The target is an Hcp1 family type VI secretion system effector from Rhodothermales: MPTPIYMSINDGSVQGSVDIAGREGTVEIIEMDHNVHIPTDIHSGRSSGVRQHGRMTVRAAIDKATPYLYKAVTEGETYDTVKFSFFQIDDTGTEVEYYTILIERVKVAEVKLDVPNVKNVEKEHYPHMVEYSFVYGKITWTWNDGTLEHTDDWVAAR

The starting design is a 63-residue minibinder: SDSLDALMALSDEEFLSIFYAAMQRVLDARAASGDDDSSDYLSPEEMERLFERMLEEAERMQQ

Predicted structure:
Amino acid sequence: MPTPIYMSINDGSVQGSVDIAGREGTVEIIEMDHNVHIPTDIHSGRSSGVRQHGRMTVRAAIDKATPYLYKAVTEGETYDTVKFSFFQIDDTGTEVEYYTILIERVKVAEVKLDVPNVKNVEKEHYPHMVEYSFVYGKITWTWNDGTLEHTDDWVAAR
Amino acid sequence: SDSLDALMALSDEEFLSIFYAAMQRVLDARAASGDDDSSDYLSPEEMERLFERMLEEAERMQQ
Repeated sequence: MPTPIYMSINDGSVQGSVDIAGREGTVEIIEMDHNVHIPTDIHSGRSSGVRQHGRMTVRAAIDKATPYLYKAVTEGETYDTVKFSFFQIDDTGTEVEYYTILIERVKVAEVKLDVPNVKNVEKEHYPHMVEYSFVYGKITWTWNDGTLEHTDDWVAAR
Repeated sequence: SDSLDALMALSDEEFLSIFYAAMQRVLDARAASGDDDSSDYLSPEEMERLFERMLEEAERMQQ
């Protein structure tokens, strides 16, 4: 049974609706789509540039953070950090954080709401209607046992 | 602004209730227009109207 990802916006300055001890004010995320790739020139057969980072795109339920994130798109607001925390259930049945992704120098590129395909909207039918897309200058992946961590400050590298 | 504060003052249940009511108004407006260009997503204009409606209702609930 997968556990959700918890998104902390700008070290909690924008509050989501999560009310779990130790995770208060985060946003519950159910899907993440992200990539990093190196463009390849098909005519020369060489890699034709430096790595490029795709947007960090996530799917969530509507919550109190949503109006603030929408405002951030329309006003061009920048966040210092957005952190995604991944949890798993250990042998005692306790949820423990095991993996994090931290993005820095973040802008909200897009907020999208799904259009329900029914005549009447009931909240239990469409719990995860929001997609947030972020662009960032720096990303850090960390396995919380401390043995694996990688940082890519890819905007500043040029 | 004061209007976003009104949204934050709501319980989670109240927030979701006004969200779904505002979304229903968007769907009703699409149906009434007969417009067949509906996307799988709300347009920017629909998003703005939805959040404006939510803010109005939140303020009404405050008094």

The binder's three helices and a long loop cover a mixed site. The target offers a helical patch around Pro67, Tyr68 and Tyr70, a strand carrying Leu113, and loops bearing Ile62, Lys64, Val115 and Pro116. All structures and effects on binding here are computed and await experimental testing. Each mutant is made from, and compared with, the best design so far; edited residues always belong to the binder.

Problem: In helix 3, Phe51 rests against the target's Thr66, Pro67, Tyr70 and Leu113, while Glu48 grazes Tyr70. Say what Glu48 to Gln with Phe51 to Val does to the interaction.

Solution: It is predicted to loosen greatly, and the mutant cannot be placed reliably on the target. Valine is probably too small to fill the ring's hydrophobic space, though either edit could contribute.

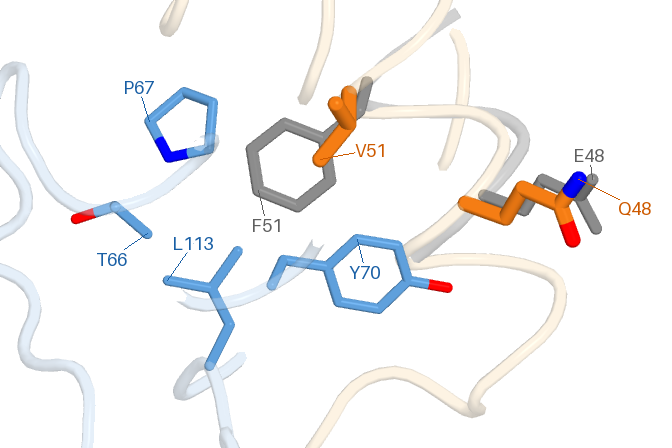
Phe51 to Val and Glu48 to Gln near the target's Thr66, Pro67, Tyr70 and Leu113, with old side chains gray, new ones orange and target residues blue. Dashes in these pictures mark polar contacts in a single prediction; the discussion ignores those that don't recur across predictions.

Problem: Leu4, in helix 1, contacts the target's Pro67 and Tyr68. Can Leu4 to Phe be regarded as beneficial?

Solution: No, it is predicted to be inconsequential and is not kept. The ring also reaches the target's Lys71, but either hydrophobic side chain seems to serve.

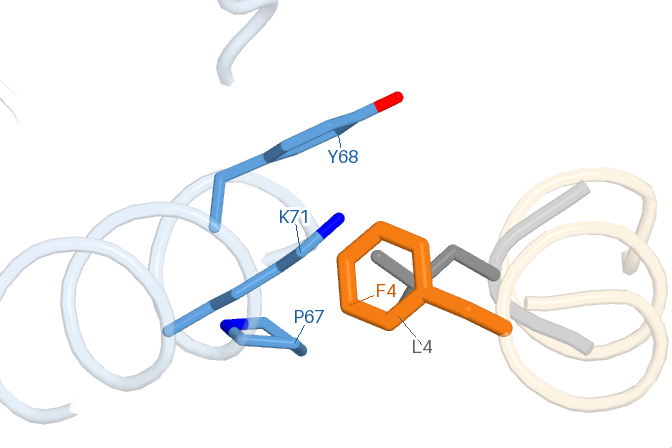
Leu4 to Phe beside the target's Pro67, Tyr68 and Lys71.

Problem: Tyr20, in helix 2, lies against the target's Val121, Glu122 and Lys123 and hydrogen-bonds to the backbone of Lys123 and Tyr126. Does Tyr20 to Asp improve complementarity?

Solution: Yes, predicted binding improves, making this the best design so far. Aspartate trades those contacts for a hydrogen bond to the target's His128. A short carboxylate may suit this polar edge better than a bulky ring.

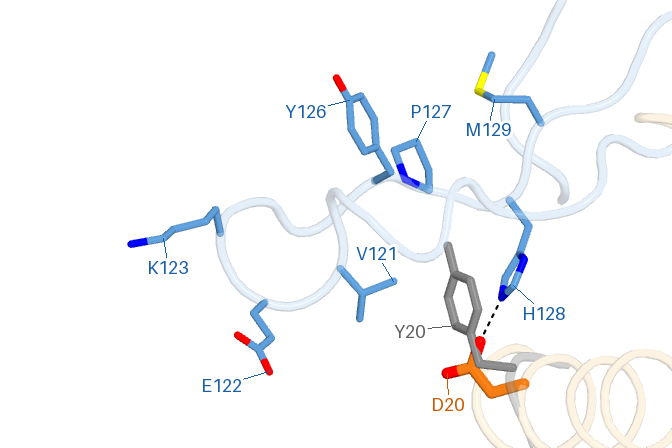
Tyr20 to Asp among the target's Val121, Glu122, Lys123, Tyr126 and His128.

Problem: Along helix 2, Phe15 meets the target's Ile62, Asp63, Lys64 and Pro67, Leu16 meets Ile62, and Met23 meets Pro116 and His128. How is binding affected by Phe15 to Trp, Leu16 to Phe and Met23 to Lys?

Solution: Very negatively, by prediction. Trp15 keeps the same partners and Phe16 only brushes the target. Lys23 touches the target's Val115 and hydrogen-bonds to His128 but leaves Pro116. Crowding or a partly buried charge could be responsible. The binder's Asp40 also ends up near the target's like-charged Asp114.

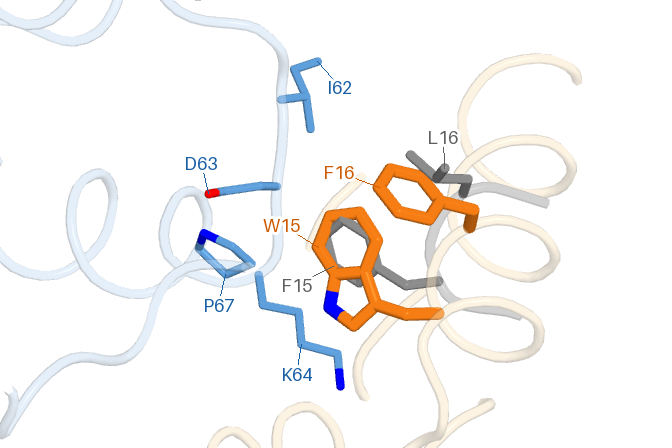
Phe15 to Trp and Leu16 to Phe by the target's Ile62, Asp63, Lys64 and Pro67.

Problem: Ser11, in the loop after helix 1, skims the target's Lys64. Does Ser11 to Phe weaken or strengthen binding?

Solution: It weakens predicted binding sharply. The ring gains no real contact, while the binder's Leu16 and Met23 lose the target's Ile62 and His128, respectively. Serine often caps the start of a helix, so replacing it may unsettle helix 2.

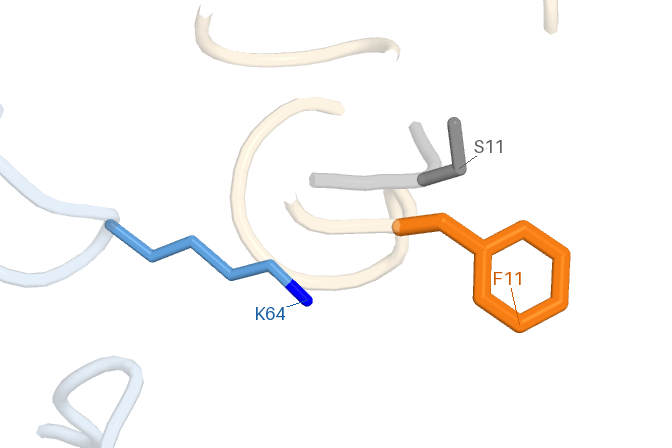
Ser11 to Phe near the target's Lys64.

Problem: In helix 2, Asp12 forms a salt bridge with the target's Lys64, and Phe19 touches Ile62, Leu113 and His128. Glu57, in helix 3, has no lasting contact. Predict the consequence of Asp12 to Asn, Phe19 to His and Glu57 to Met.

Solution: Probably weaker engagement. Asn12 exchanges the salt bridge for a hydrogen bond to the target's Ser17 backbone. His19 hydrogen-bonds to the target's His128 but loses Leu113, and Met57 stays uninvolved. The new bonds may not repay the lost charge pairing and hydrophobic contact.

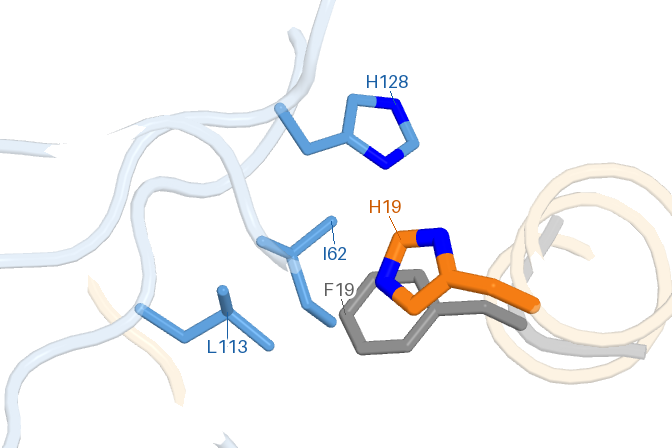
Phe19 to His beside the target's Ile62, Leu113 and His128.

Problem: Phe19 touches the target's Ile62, Leu113 and His128, Ser39 in the long loop grazes Val115, and Met47 in helix 3 contacts Tyr70 and Leu113. Say what Phe19 to Tyr, Ser39 to Ala and Met47 to Leu do to the interaction.

Solution: They loosen the modeled interaction. Ala39 and Leu47 keep their partners, but Tyr19, like histidine, bonds to the target's His128 and leaves Leu113. A polar group may fit poorly here, though no edit is isolated.

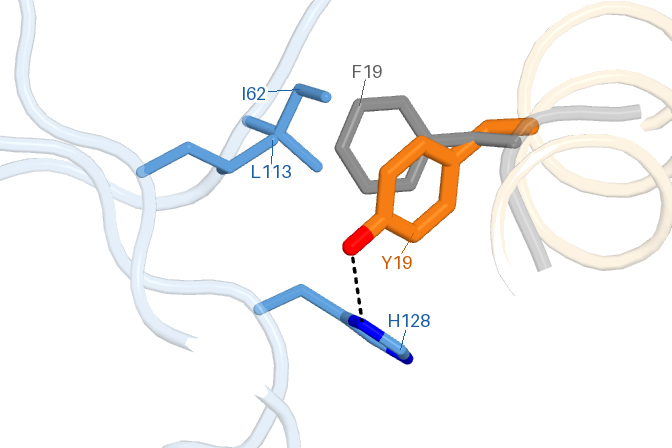
Phe19 to Tyr beside the target's Ile62, Leu113 and His128.

Problem: Asp12 pairs with the target's Lys64, while Arg30 in helix 2 and Glu48 lightly touch Val115 and Tyr70, respectively. Can Asp12 to Ser, Arg30 to Phe and Glu48 to Gly be regarded as beneficial?

Solution: No, they are predicted to be highly detrimental, and no trustworthy bound arrangement emerges. Serine cannot form the salt bridge and glycine tends to destabilize helices, but the cause remains uncertain.

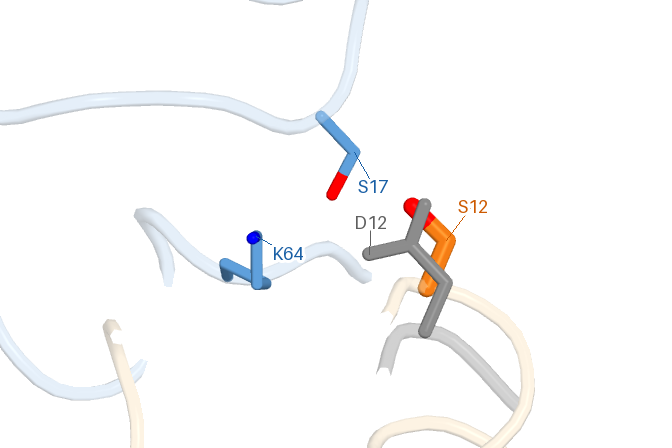
Asp12 to Ser near the target's Ser17 and Lys64.

Problem: Ser11 makes only glancing contact with the target's Lys64. Does Ser11 to Tyr improve complementarity?

Solution: No, predicted binding worsens greatly. Tyrosine adds no firm contact, and the binder's Leu16, Phe19 and Met23 each lose one. Both aromatic replacements thus seem to disturb how helix 2 sits.

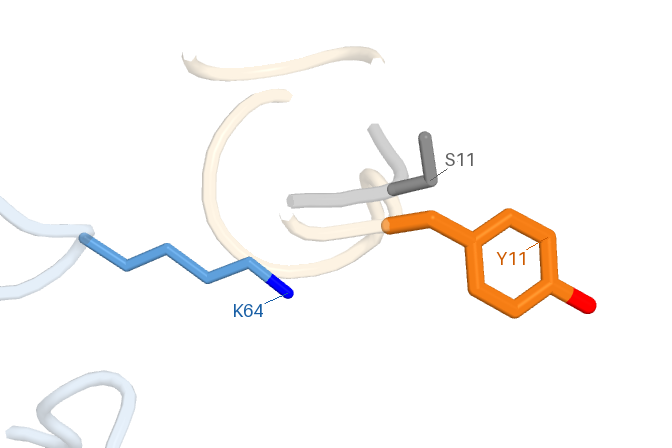
Ser11 to Tyr near the target's Lys64.

Problem: Met8, in helix 1, contacts the target's Gln15, Lys64 and Tyr68, with a backbone hydrogen bond to Lys64. Asp40, in the long loop, pairs backbone to backbone with the target's Val115. How is binding affected by Met8 to Ala and Asp40 to Lys?

Solution: Positively, in the prediction, and this becomes the best design so far. Ala8 hardly reaches the target, Lys40 retains the backbone pairing, and the binder's Gln24 gains a hydrogen bond to the target's Val121 backbone. Lysine may relieve repulsion from the target's Asp114, or alanine may let helix 1 settle.

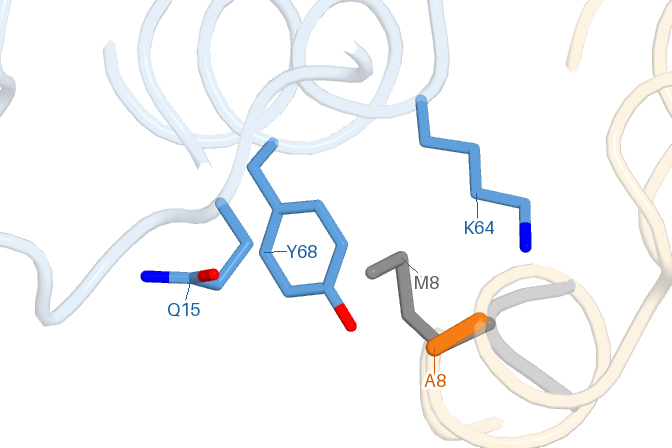
Met8 to Ala near the target's Gln15, Lys64 and Tyr68.

Problem: Tyr41, in the long loop, lies along the target's Lys112, Leu113 and Asp114. In helix 3, Leu50 has no persistent contact, and Phe51 meets the target's Thr66, Pro67, Tyr70 and Leu113. Do Tyr41 to Phe, Leu50 to Phe and Phe51 to Tyr weaken or strengthen binding?

Solution: They weaken modeled binding. Phe50 reaches the target's Leu113, but Phe41 and Tyr51 both lose it, and Tyr51 also leaves Thr66. The added bulk and hydroxyl may displace helix 3.

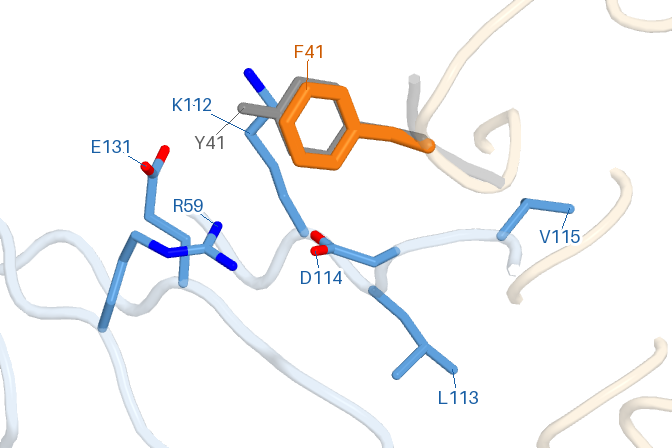
Tyr41 to Phe by the target's Lys112, Leu113 and Asp114.

Problem: Leu10, in the first loop, hydrogen-bonds through its backbone to the target's Lys64, and Phe15 covers Ile62, Asp63, Lys64 and Pro67. Predict the consequence of Leu10 to Asp and Phe15 to Ile.

Solution: Probably much weaker engagement, with no dependable placement on the target. Aspartate may disrupt the binder's own hydrophobic packing, and isoleucine lacks the ring's broad face.

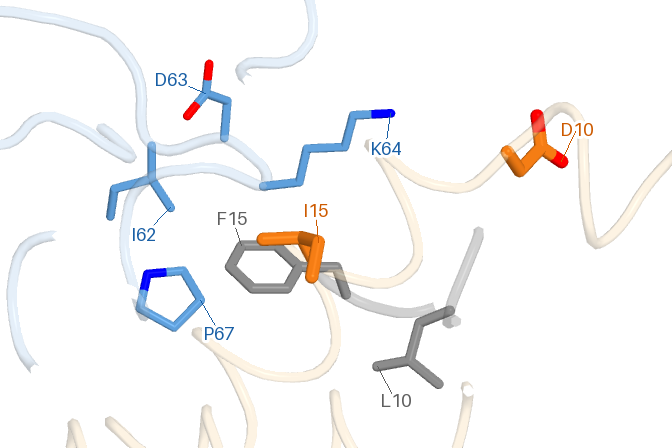
Phe15 to Ile and Leu10 to Asp near the target's Ile62, Asp63, Lys64 and Pro67.

Problem: Pro44, early in helix 3, just reaches the target's Tyr70. Say what Pro44 to Met does to the interaction.

Solution: Nothing notable; the predicted interaction holds, and the edit is not kept. Methionine settles against the target's Tyr70, which also gains a hydrogen bond from the binder's Glu48 backbone. Extra contact at this rim apparently adds little.

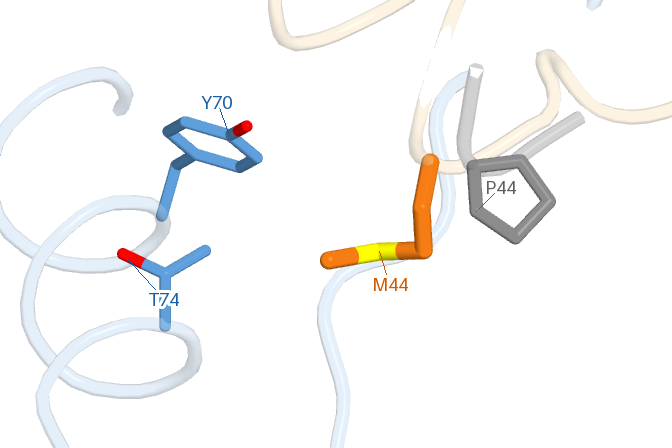
Pro44 to Met near the target's Tyr70 and Thr74.

Problem: Phe19 contacts the target's Ile62, Leu113 and His128, and Tyr41 follows Lys112, Leu113 and Asp114. Can Phe19 to Tyr with Tyr41 to Leu be regarded as beneficial?

Solution: No, the pair is predicted to be severely detrimental. Tyr19 again loses the target's Leu113, Leu41 retains only Lys112, and the binder's Asp20 loses its bond to His128. Leucine is probably too short to cover the strand.

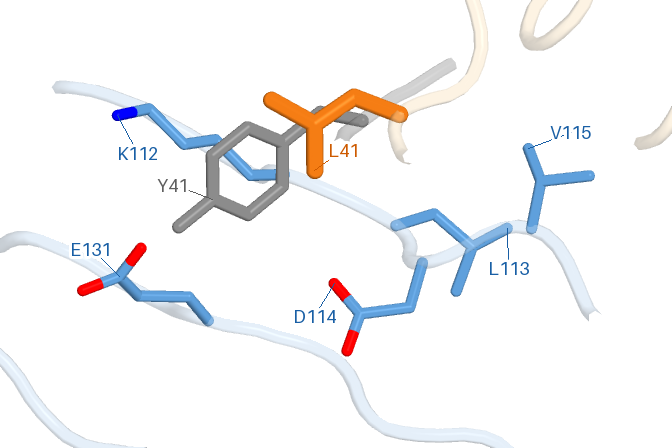
Tyr41 to Leu by the target's Lys112, Leu113 and Asp114.

Problem: Asp12 now only skims the target's Ser17 and Lys64, and Phe19 touches Ile62, Leu113 and His128. Gln24, in helix 2, hydrogen-bonds to the backbone of the target's Lys119 and Val121. Do Asp12 to Glu, Phe19 to Tyr and Gln24 to Asn improve complementarity?

Solution: No, computed binding worsens. Glu12 bonds to the target's Ser17, but Tyr19 gives up Leu113 and Asn24 holds no stable contact. Being one carbon shorter than glutamine, asparagine likely cannot reach the backbone.

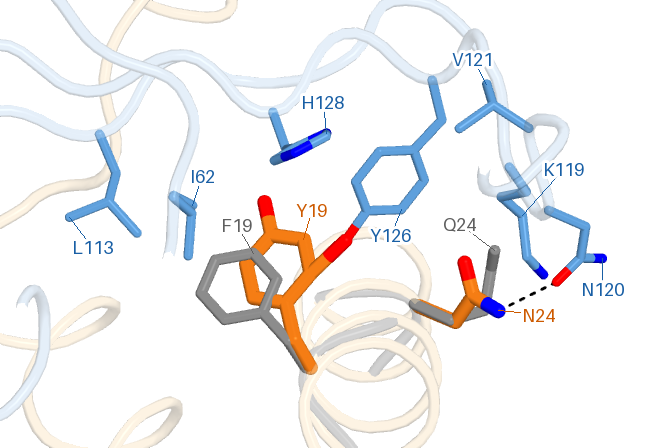
Phe19 to Tyr and Gln24 to Asn near the target's Ile62, Leu113, Lys119, Val121 and His128.

Problem: Leu4 now contacts the target's Pro67, Tyr68 and Lys71, Leu16 touches Ile62, and Ser39 brushes Val115. How is binding affected by Leu4 to Trp, Leu16 to Phe and Ser39 to Ala?

Solution: Positively, as modeled, giving a new best design so far. Trp4 keeps its partners and adds a backbone hydrogen bond to the target's Tyr68, which the binder's Leu7 and Ala8 also engage. Phe16 spans the target's Ile62 and Asp63, while Ala39 stays marginal. Larger rings may seat helices 1 and 2 more snugly, but credit cannot be divided.

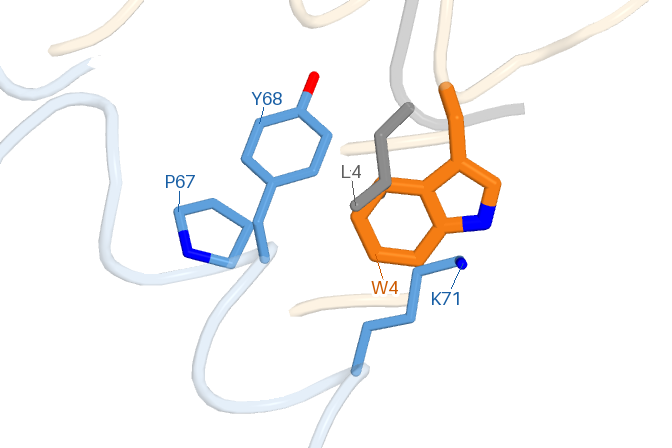
Leu4 to Trp beside the target's Pro67, Tyr68 and Lys71.

Problem: Trp4 covers the target's Pro67, Tyr68 and Lys71, Phe19 meets Ile62, Leu113 and His128, and Leu27 in helix 2 touches Pro116. Do Trp4 to Asn, Phe19 to Leu and Leu27 to Ile weaken or strengthen binding?

Solution: They weaken predicted binding greatly. Ile27 keeps the target's Pro116, but Asn4 loses Lys71 and Leu19 loses Leu113. Leucine is nonpolar, so position 19 may need phenylalanine's shape as well as its hydrophobicity.

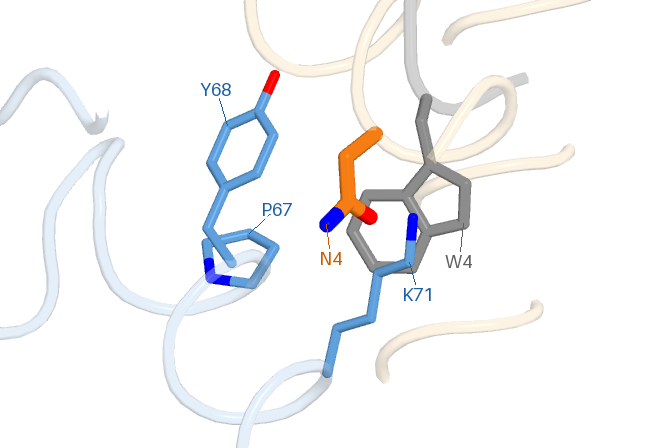
Trp4 to Asn beside the target's Pro67, Tyr68 and Lys71.

Problem: Ala8 hydrogen-bonds through its backbone to the target's Tyr68, and Glu48 grazes Tyr70. Predict the consequence of Ala8 to Leu and Glu48 to Asp.

Solution: Probably weaker engagement. Leu8 replaces the bond with side-chain contact, and Asp48 hydrogen-bonds to the target's Tyr70. The binder's Leu7, Leu42 and Phe51 each lose a contact, perhaps because leucine props helix 1 away.

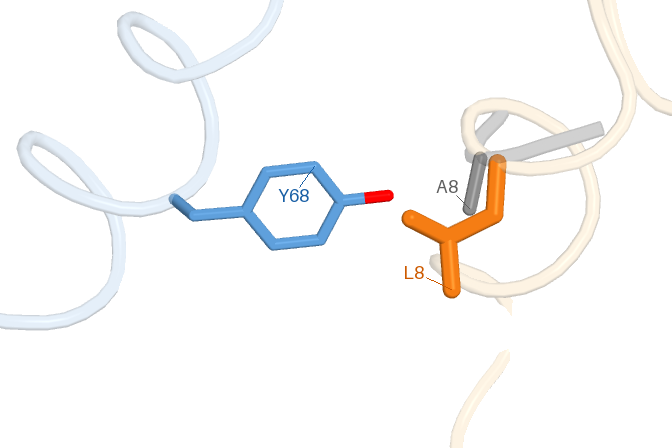
Ala8 to Leu beside the target's Tyr68.

Problem: Ala39 scarcely contacts the target's Val115. Say what Ala39 to Val does to the interaction.

Solution: Nothing notable is predicted, and alanine stays. Valine is equally peripheral, which probably explains the indifference, although the binder's Tyr41 loses the target's Leu113.

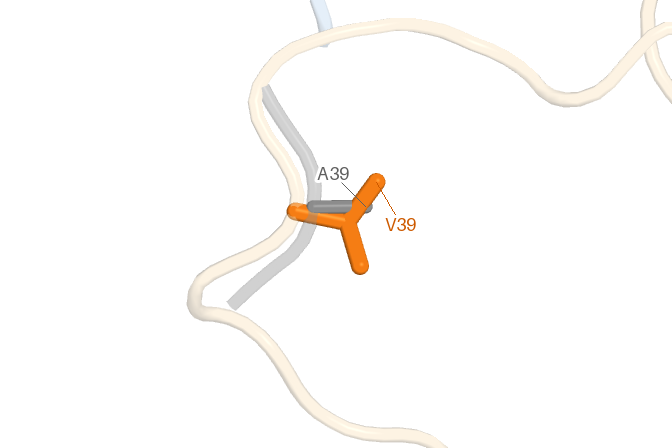
Ala39 to Val, with no target residue close enough to be drawn.

The best design overall carries Leu4 to Trp, Met8 to Ala, Leu16 to Phe, Tyr20 to Asp, Ser39 to Ala and Asp40 to Lys. It has a confidently modeled interface and is predicted to bind far better than the start: SDSWDALAALSDEEFFSIFDAAMQRVLDARAASGDDDSAKYLSPEEMERLFERMLEEAERMQQ

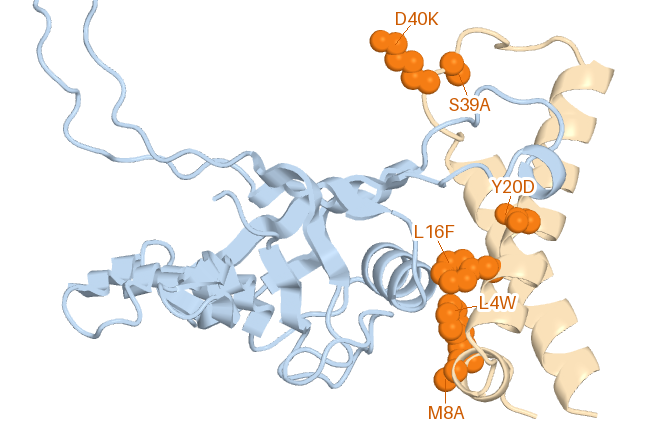
The final complex, with the target pale blue, the binder pale orange and side chains that differ from the start as orange spheres.

The predictions favor a hydrophobic center: binder phenylalanines at 15, 19 and 51, supported by Met23 and Met47, over the target's Ile62, Pro67, Tyr70, Leu113 and Pro116. Near the target's Tyr68, they favor a large hydrophobic residue at binder position 4 and a small one at 8. Binder residues 40 to 42 should pair with the backbone of the target's Leu113 and Val115, with tyrosine at 41 and perhaps a positive charge at 40.

At the edges, the models prefer the binder's Asp12 by the target's Lys64, Asp20 by His128, and Gln24 reaching the backbone of Lys119 and Val121. Binder positions 39 and 44 seem tolerant.

The clearest thing to avoid is an aromatic residue in place of the binder's Ser11. Replacing its central phenylalanines, or shortening Gln24 or Tyr41, also looks unfavorable, though that evidence comes from combined edits.